User: What surface of the AbiEi antitoxin C-terminal domain-containing protein from Gordonia amarae does this nanobody cover?

Target: MRALSRDQFGLLTTTQVQAAGVTDDQIRELVATENMWESADGLWAIGGPDLLLVEDWAGIWLTLDLDTPISERRHHPDTIVSHETAAVLRGLGSVAGYQFTLTSPKPIERELPNTRVVVADFDYSEWSLVDGFPVASPARIIADLTADRIDGSHVGTVLETILIDELLTREQVADLIAPHTWQWTNTLAPDQVIDLLITASDRNA

Starting nanobody: QVQLQESGGGLVQAGGSLRLSCAASGNIFGFASMGWYRQAPGKEREFVAAISLIFGTRYADSVKGRFTISRDNAKNTVYLQMNSLKPEDTAVYYCASGYPNYWGQGTQVTVSS

Predicted complex (target, then binder):
């Protein structure tokens, strides 16, 4: 049970707890000693008192489908972590995000706490696992943030990190921002806009 | 990089109240769990309170009924209202975030008898 929860930030679904073969008496003891507790949404937090800071974003993603085996959800996700949330989880730039942001090809018909759902398609190349959860790729993050008209100085911090870490080439970045350069200029080519945005980010640093 | 900055500590008589604030700078998400820990001299850091969107609020037994954690996501700030303070509440109080895991530098709370 603890080994499985480590890949999920100390969280398990009720199905995963049951599959681990833990008896009702063992669960009762773990709850009584504050080594385990349940949310109303069928999630369990696993660990001692020192693990009382749970990851709400990971928990929210898990609640989207409690029945499908987690291995299937990781390899064929219906929903990915995207936009600012994905940038923070990958350590890209210094974008401020006050909501957990997901992308799903289908509307999610229930309210999620402090969560934004963007309805859009994605394909296999546009995400990868970060700490066991599907997170938009650096390339998709650029597209997401520029489509959202995020402040240019914040976009610049993301572009700079991507280029310094060599996650994408300068040509790939230019191609990704090209549909959105009108937000900042009418006269510069996309390659030049990269420099414009990075310069703006340096002034805000 | 995100910085957490605690404020509101100080000296107070037993039975008094204080309100701690933890302001975040940078890109902390409002859906990250936030919490308070404390460390008295010569003791290990201990859990005080946490606030989560999906698991609610949680408190150490020693502070239940006296302390209240809250958050204002618009201000990116977490609060700890401490009432009925006791000398054993004397400690440095630290704010922390879940993943990404950040810690503040701490604020001293001293409760005189």
């Amino acid at each position: 049970m603890r080994a499985l929860s480590r890949d999920q930030f100390g969280l398990l679904t009720t199905t995963q707890v049951q599959a681990a073969g833990v008896t009702d008496d063992q669960i009762r003891e773990l709850v009584a000693t504050e080594n385990m507790w349940e949310s109303a949404d069928g999630l369990w937090a696993i660990g001692g008192p020192d693990l009382l800071l749970v990851e709400d974003w990971a928990g929210i993603w898990l609640t989207l489908d409690l029945d499908t085996p987690i291995s299937e959800r990781r390899h064929h996700p219906d929903t990915i972590v995207s936009h600012e949330t994905a940038a923070v989880l990958r350590g890209l730039g210094s974008v401020a995000g006050y909501q957990f942001t997901l992308t799903s090809p289908k509307p999610i018909e229930r309210e999620l706490p402090n969560t934004r759902v963007v309805v859009a398609d994605f394909d296999y190349s546009e995400w990868s696992l970060v700490d066991g959860f599907p997170v938009a790729s650096p390339a998709r993050i650029i597209a997401d943030l520029t489509a959202d008209r995020i402040d240019g100085s914040h976009v610049g911090t993301v572009l700079e990190t991507i280029l310094i870490d060599e996650l994408l080439t300068r040509e790939q970045v230019a191609d990704l921002i090209a549909p959105h350069t009108w937000q900042w200029t009418n006269t510069l080519a996309p390659d030049q806009v990269i420099d414009l945005l990075i310069t703006a980010s340096d002034r805000n640093a | 990089q995100v910085q957490l900055q605690e404020s509101g500590g100080g000296l107070v008589q037993a039975g008094g109240s204080l309100r701690l604030s933890c302001a975040a700078s940078g890109n902390i998400f409002g859906f990250a769990s936030m919490g308070w820990y404390r460390q008295a001299p010569g003791k290990e850091r201990e859990f005080v309170a946490a606030i989560s969107l999906i698991f609610g609020t949680r408190y150490a037994d020693s502070v239940k009924g006296r302390f209240t954690i809250s958050r204002d996501n618009a201000k990116n700030t977490v609060y700890l209202q401490m009432n009925s303070l006791k000398p054993e509440d004397t400690a440095v109080y630290y704010c922390a975030s879940g993943y990404p895991n950040y810690w503040g530098q701490g604020t001293q709370v001293t409760v005189s008898s």

Model: It covers the target's largely hydrophobic strands around Trp37 and Leu43, the loop from Leu52 to Glu55, the helix starting at Asp56, and a patch around Val88 and Phe100. Every structure and outcome here is computed, with no measurement behind it. Numbering is sequential along each chain, without an antibody scheme.

User: What do the nanobody swaps p.Phe31Trp and p.Ser33Arg do in CDR1?

Model: They are predicted to impair binding. Trp31 keeps phenylalanine's contacts and adds target Tyr98, but Arg33 loses serine's hydrogen bond to the target's Val54 backbone, a possible cause.

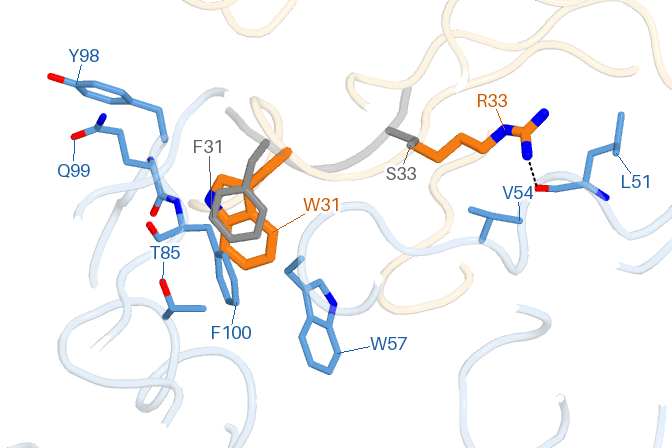
Swaps p.Phe31Trp and p.Ser33Arg near target Trp57 and Val54, with old side chains gray, new ones orange and target residues blue. Only one of the repeated predictions is pictured each time, with dashes for its possible hydrogen bonds; some don't hold up in repeat predictions, and the text doesn't count them.

User: And p.Ala32Pro with p.Gly35Ala?

Model: The modelled interface deteriorates. Both CDR1 positions only graze the target, before and after. However, binder Ser33 loses its bond to target Val54, so the swaps may disturb their neighbour.

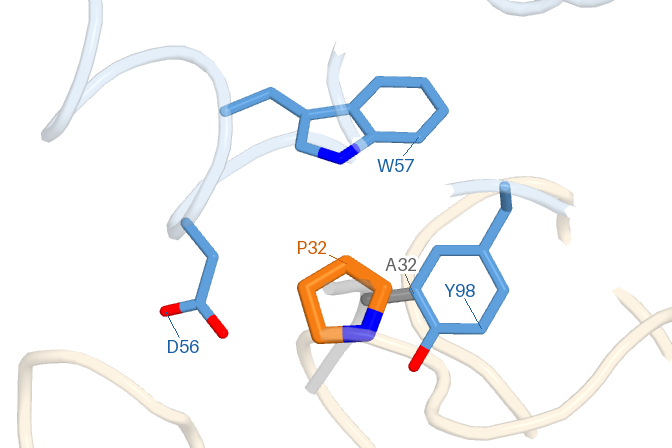
Swap p.Ala32Pro beside target Asp56, Trp57 and Tyr98.

User: How about p.Ser33Glu with p.Arg58Gly?

Model: This pair is predicted to be severely damaging. No reliable pose emerges, so explanations are tentative. Glutamate would bring negative charge near target Glu55 and Asp56, while glycine removes the CDR2 arginine that lies against target Trp37 and Leu52.

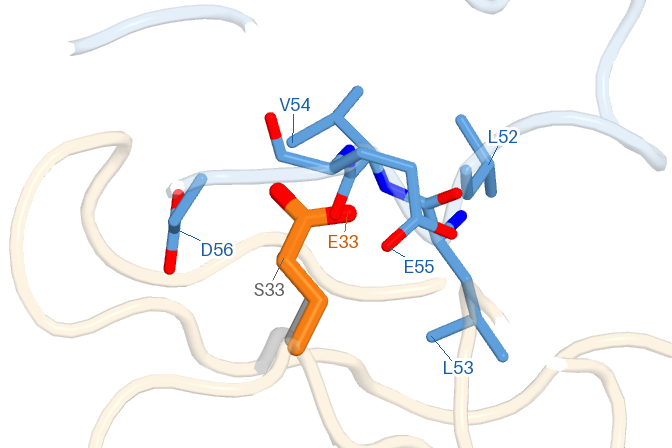
Swap p.Ser33Glu laid onto the parent's pose, near target Val54, Glu55 and Asp56.

User: What about p.Phe31Leu with p.Gly98Ala?

Model: They are predicted to be tolerated, with no clear gain. Leu31 holds target Gln99 and Phe100 but gives up Trp57 and Thr85, while Ala98 in CDR3 settles against target Leu53. The changes may offset each other.

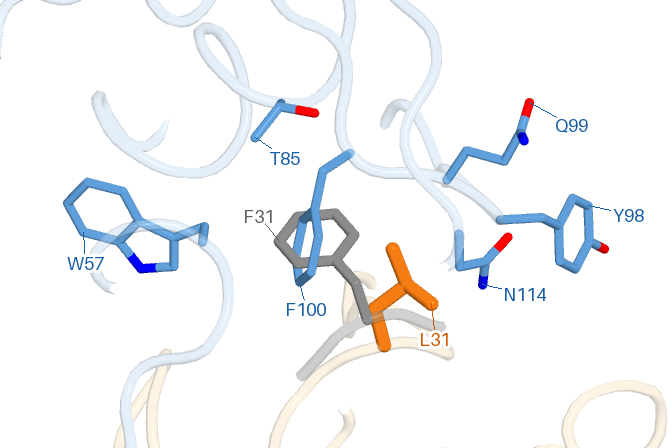
Swap p.Phe31Leu among target Trp57, Gln99 and Phe100.

User: How does a trial of p.Leu53Tyr and p.Asn101Arg go?

Model: It is predicted to improve binding and becomes the parent sequence. In CDR2, Tyr53 retains leucine's contacts with target Asp56 and Pro113 and adds packing and a hydrogen bond at Asn114. In CDR3, where asparagine had no lasting contact, Arg101 reaches target Leu53 and bonds to the Asp50 backbone. Either could supply the gain.

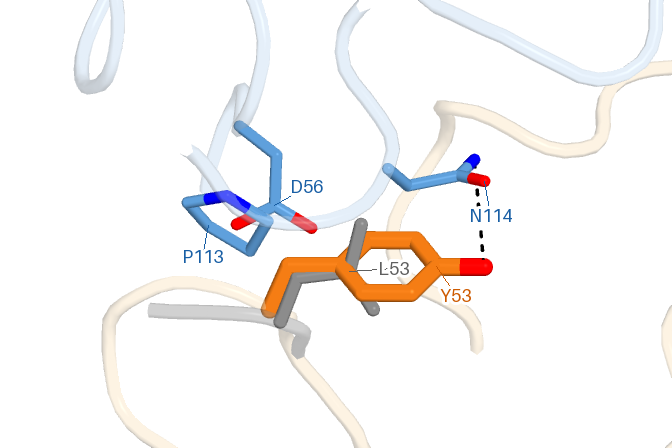
Swap p.Leu53Tyr beside target Asp56, Pro113 and Asn114.

User: What happens with p.Met34Glu and p.Ser52Gly?

Model: The variant comes out behind in the prediction. Glycine lacks the hydroxyl that bonds binder Ser52 to target Asp56. Binder position 34 hardly meets the target either way, though a charge at this usually buried site could unsettle the fold.

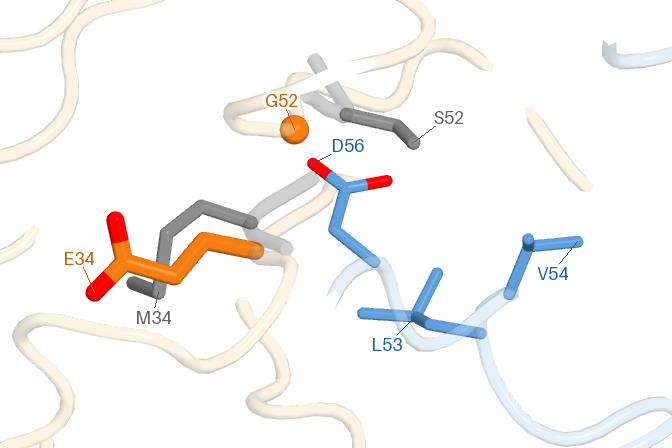
Swaps p.Ser52Gly and p.Met34Glu near target Leu53, Val54 and Asp56.

User: And p.Tyr53Ile with p.Gly98Arg?

Model: That is a poorer predicted binder. Ile53 adds packing against target Phe100 but forfeits the hydrogen bond to Asn114. Arg98 gains a salt bridge with target Glu55, yet binder Phe31 leaves target Trp57. The losses apparently outweigh the new charge pair.

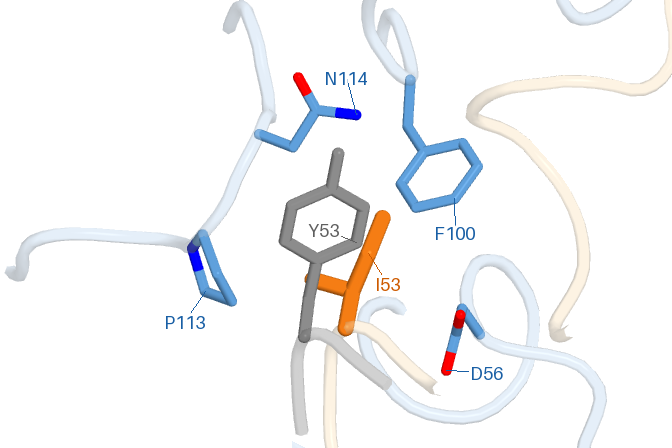
Swap p.Tyr53Ile among target Asp56, Phe100, Pro113 and Asn114.

User: What of p.Phe55Lys with p.Ser97Tyr?

Model: The modelled interface deteriorates sharply. Phe55 in CDR2 nestles among target Leu11, Trp37, Leu43, Ala45 and Val54, whereas lysine finds no stable contact. Binder position 97 stays marginal, so emptying that hydrophobic pocket is the likelier cause.

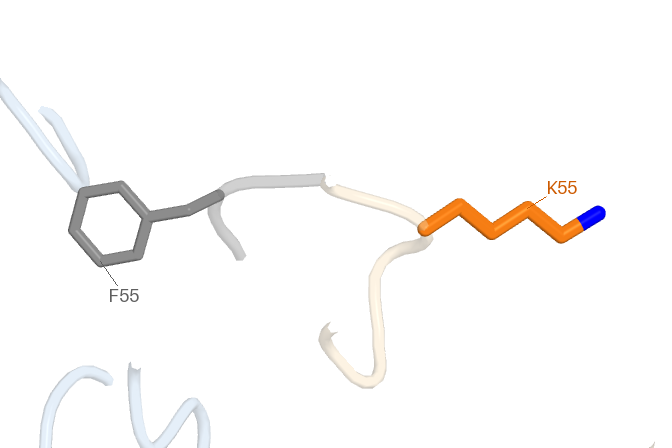
Swap p.Phe55Lys, with the old binder laid onto the new pose and no target residue near enough to draw.

User: How does p.Phe31Trp fare with p.Ser97Asp?

Model: The pair is predicted to be tolerated, roughly matching the parent sequence, which stays. Trp31 preserves the packing and bonds to the target's Gln99 backbone, while Asp97, like serine, only brushes target Leu53. This casts suspicion on Arg33 in the first trial.

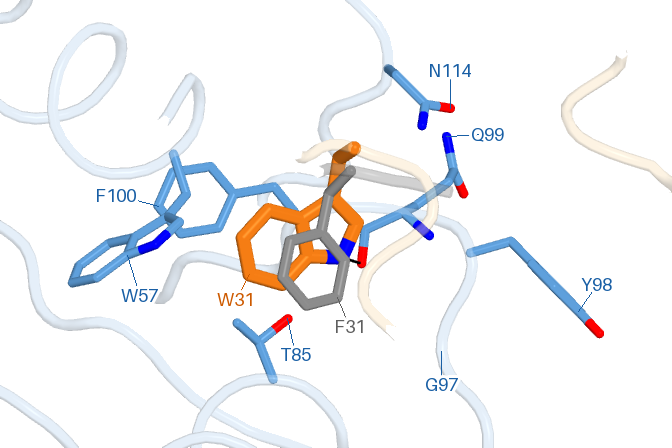
Swap p.Phe31Trp among target Trp57, Thr85, Gln99 and Phe100.

User: And p.Ile28Leu with p.Ser33Arg?

Model: Together they are predicted to be damaging. Leu28 picks up target Val88, but Arg33 trades serine's hold on target Val54 for Leu51 and Leu52. Arginine seems too long to sit where serine does.

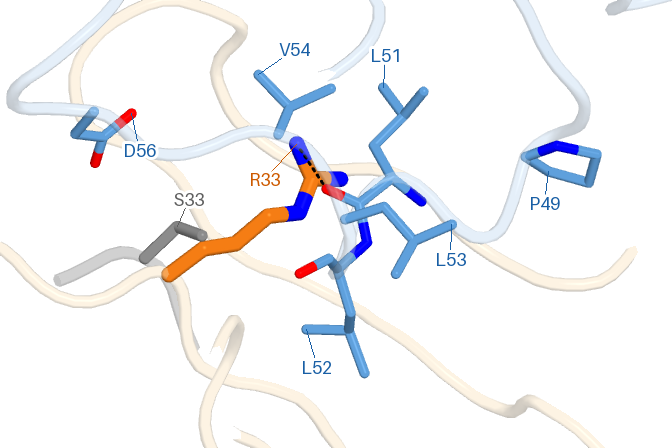
Swap p.Ser33Arg near target Leu51, Leu52 and Val54.

User: What do p.Gly30Ser and p.Pro100Arg bring?

Model: They are predicted to be advantageous, and both enter the parent sequence. Ser30 keeps glycine's backbone bond to target Asn114, adding a bond to the Gly97 backbone and contact with Tyr98. Proline had no persistent contact in the parent, but Arg100 forms a salt bridge with target Asp131 and a backbone bond to Glu55. Binder residue 31 also gains backbone bonds to target Asp56 and Trp57. The credit cannot be divided.

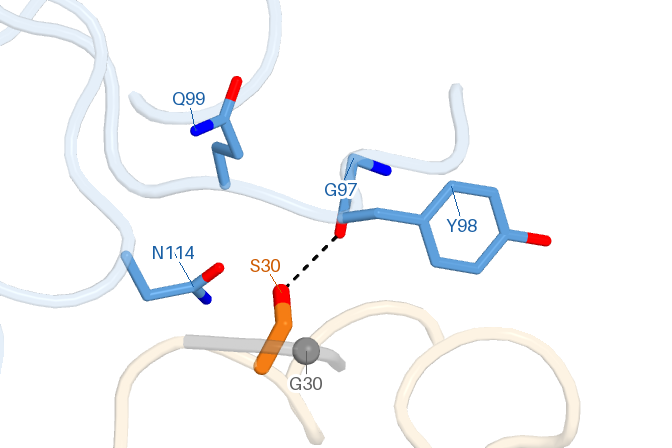
Swap p.Gly30Ser beside target Gly97, Tyr98 and Asn114.

User: How about p.Gly26Tyr with p.Phe31Ile?

Model: This variant comes out ahead in the prediction and is the new parent sequence. Ile31 retains the backbone bonds and the packing on target Trp57 and Phe100. It releases target Val88, which binder Tyr99 now lies against. Tyr26 only skims target Val88 and Ala96, so the contacts do not clearly explain the gain.

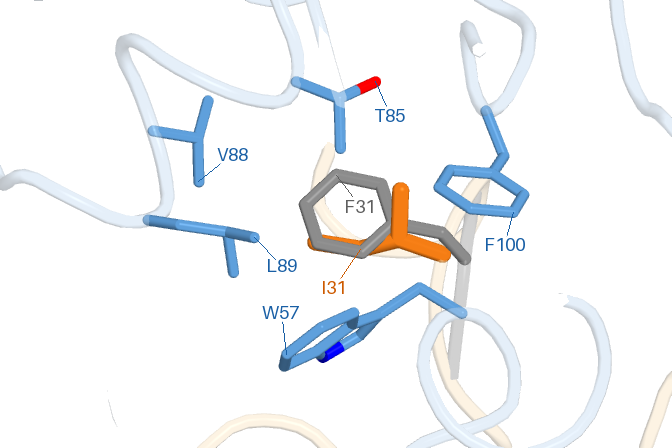
Swap p.Phe31Ile among target Trp57, Val88 and Phe100.

User: What follows from p.Gly35Arg with p.Phe55Tyr?

Model: They are predicted to impair binding greatly. The pose shifts, Tyr55 keeps only target Ser39 and Val54, and binder Ile31 loses its backbone bonds. Arg35 makes only glancing contact, though its bulk could contribute.

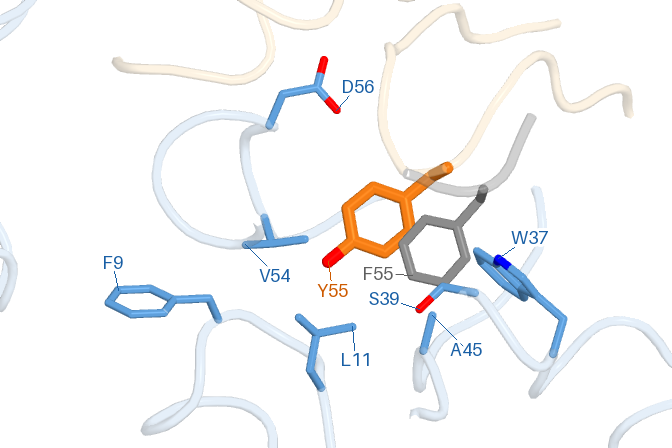
Swap p.Phe55Tyr near target Trp37, Ser39 and Val54.

User: And p.Phe55Tyr with p.Tyr26Trp?

Model: It is a far poorer predicted binder. Trp26 reaches target Ser94, but Tyr55 again loses most of the pocket, and binder Ile31 its backbone bonds. Since both trials share this swap, the pocket probably has no room or partner for the hydroxyl.

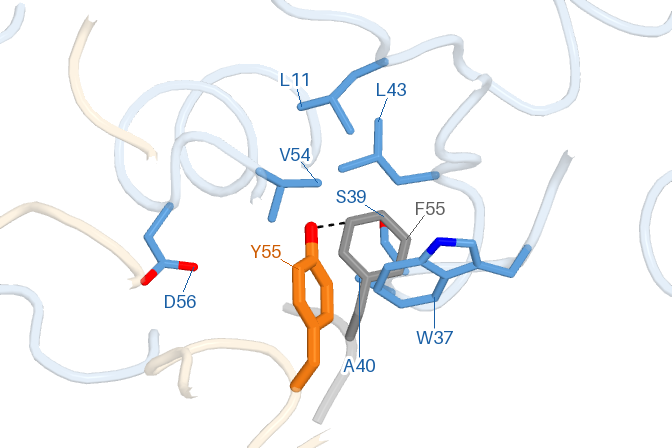
Swap p.Phe55Tyr near target Ser39, Ala40 and Val54.

User: What about p.Ser33Arg with p.Ser52Ile?

Model: The variant falls far behind in the prediction. It yields no trustworthy pose. In the parent, Ser33 bonds to the target's Leu52 and Val54 backbone, and Ser52 to target Asp56. Bulkier replacements plausibly disrupt both close fits.

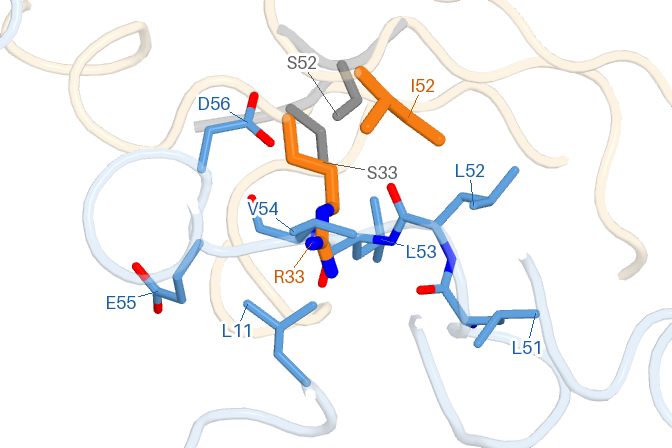
Swaps p.Ser33Arg and p.Ser52Ile laid onto the parent's pose, near target Leu52, Val54 and Asp56.

User: And p.Asn27Leu with p.Ser97Tyr?

Model: These are predicted to impair binding. Neither position has much contact before or after, but binder Ser30 and Tyr99 lose their bonds to the backbone of target Gly97 and Val88, respectively. The effect may be indirect.

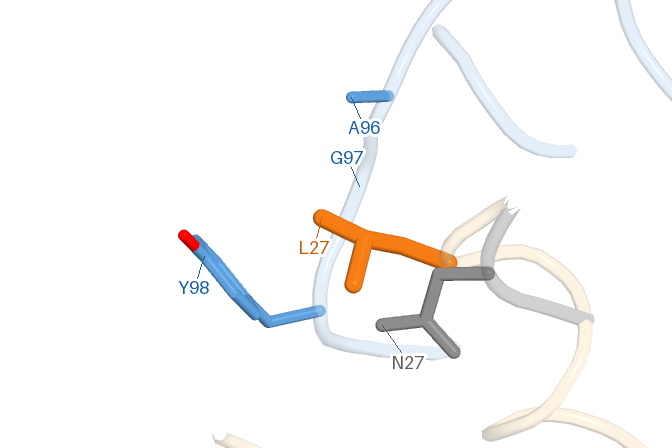
Swap p.Asn27Leu near target Ala96, Gly97 and Tyr98.

User: Which design is best overall?

Model: The one carrying p.Gly26Tyr, p.Gly30Ser, p.Phe31Ile, p.Leu53Tyr, p.Pro100Arg and p.Asn101Arg. It is a far better predicted binder than the start, with a confidently modelled interface.

Final nanobody: QVQLQESGGGLVQAGGSLRLSCAASYNIFSIASMGWYRQAPGKEREFVAAISYIFGTRYADSVKGRFTISRDNAKNTVYLQMNSLKPEDTAVYYCASGYRRYWGQGTQVTVSS

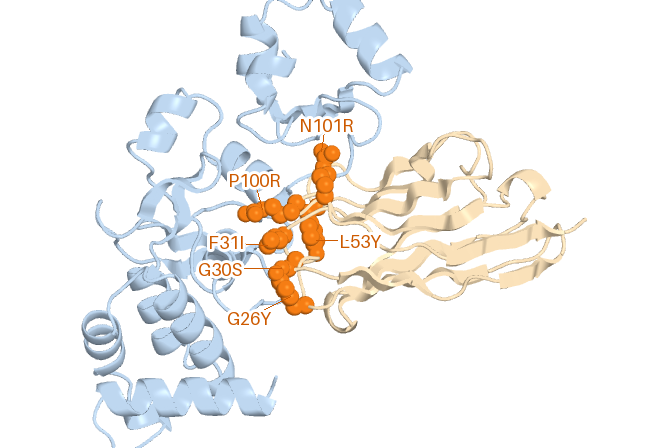
The final complex, with the target pale blue, the binder pale orange and side chains differing from the start as orange spheres.

User: What does this target want from a binder?

Model: The predictions favor phenylalanine at binder position 55, filling the target's Trp37 and Leu43 pocket, and small serines at 33 and 52, bonding to the target's Val54 backbone and Asp56. Binder position 31 accepts various hydrophobic side chains against target Phe100. Binder Ser30 and Tyr53 add hydrogen bonds around target Gly97 and Asn114, while Arg100 and Arg101 pair with target Asp131 and Asp50, though each arrived with another swap.

The predictions argue against lysine or even tyrosine at binder position 55, long charged side chains at 33, and losing the hydroxyl at 52. A new contact appears to be worth little if it comes at the cost of these anchors.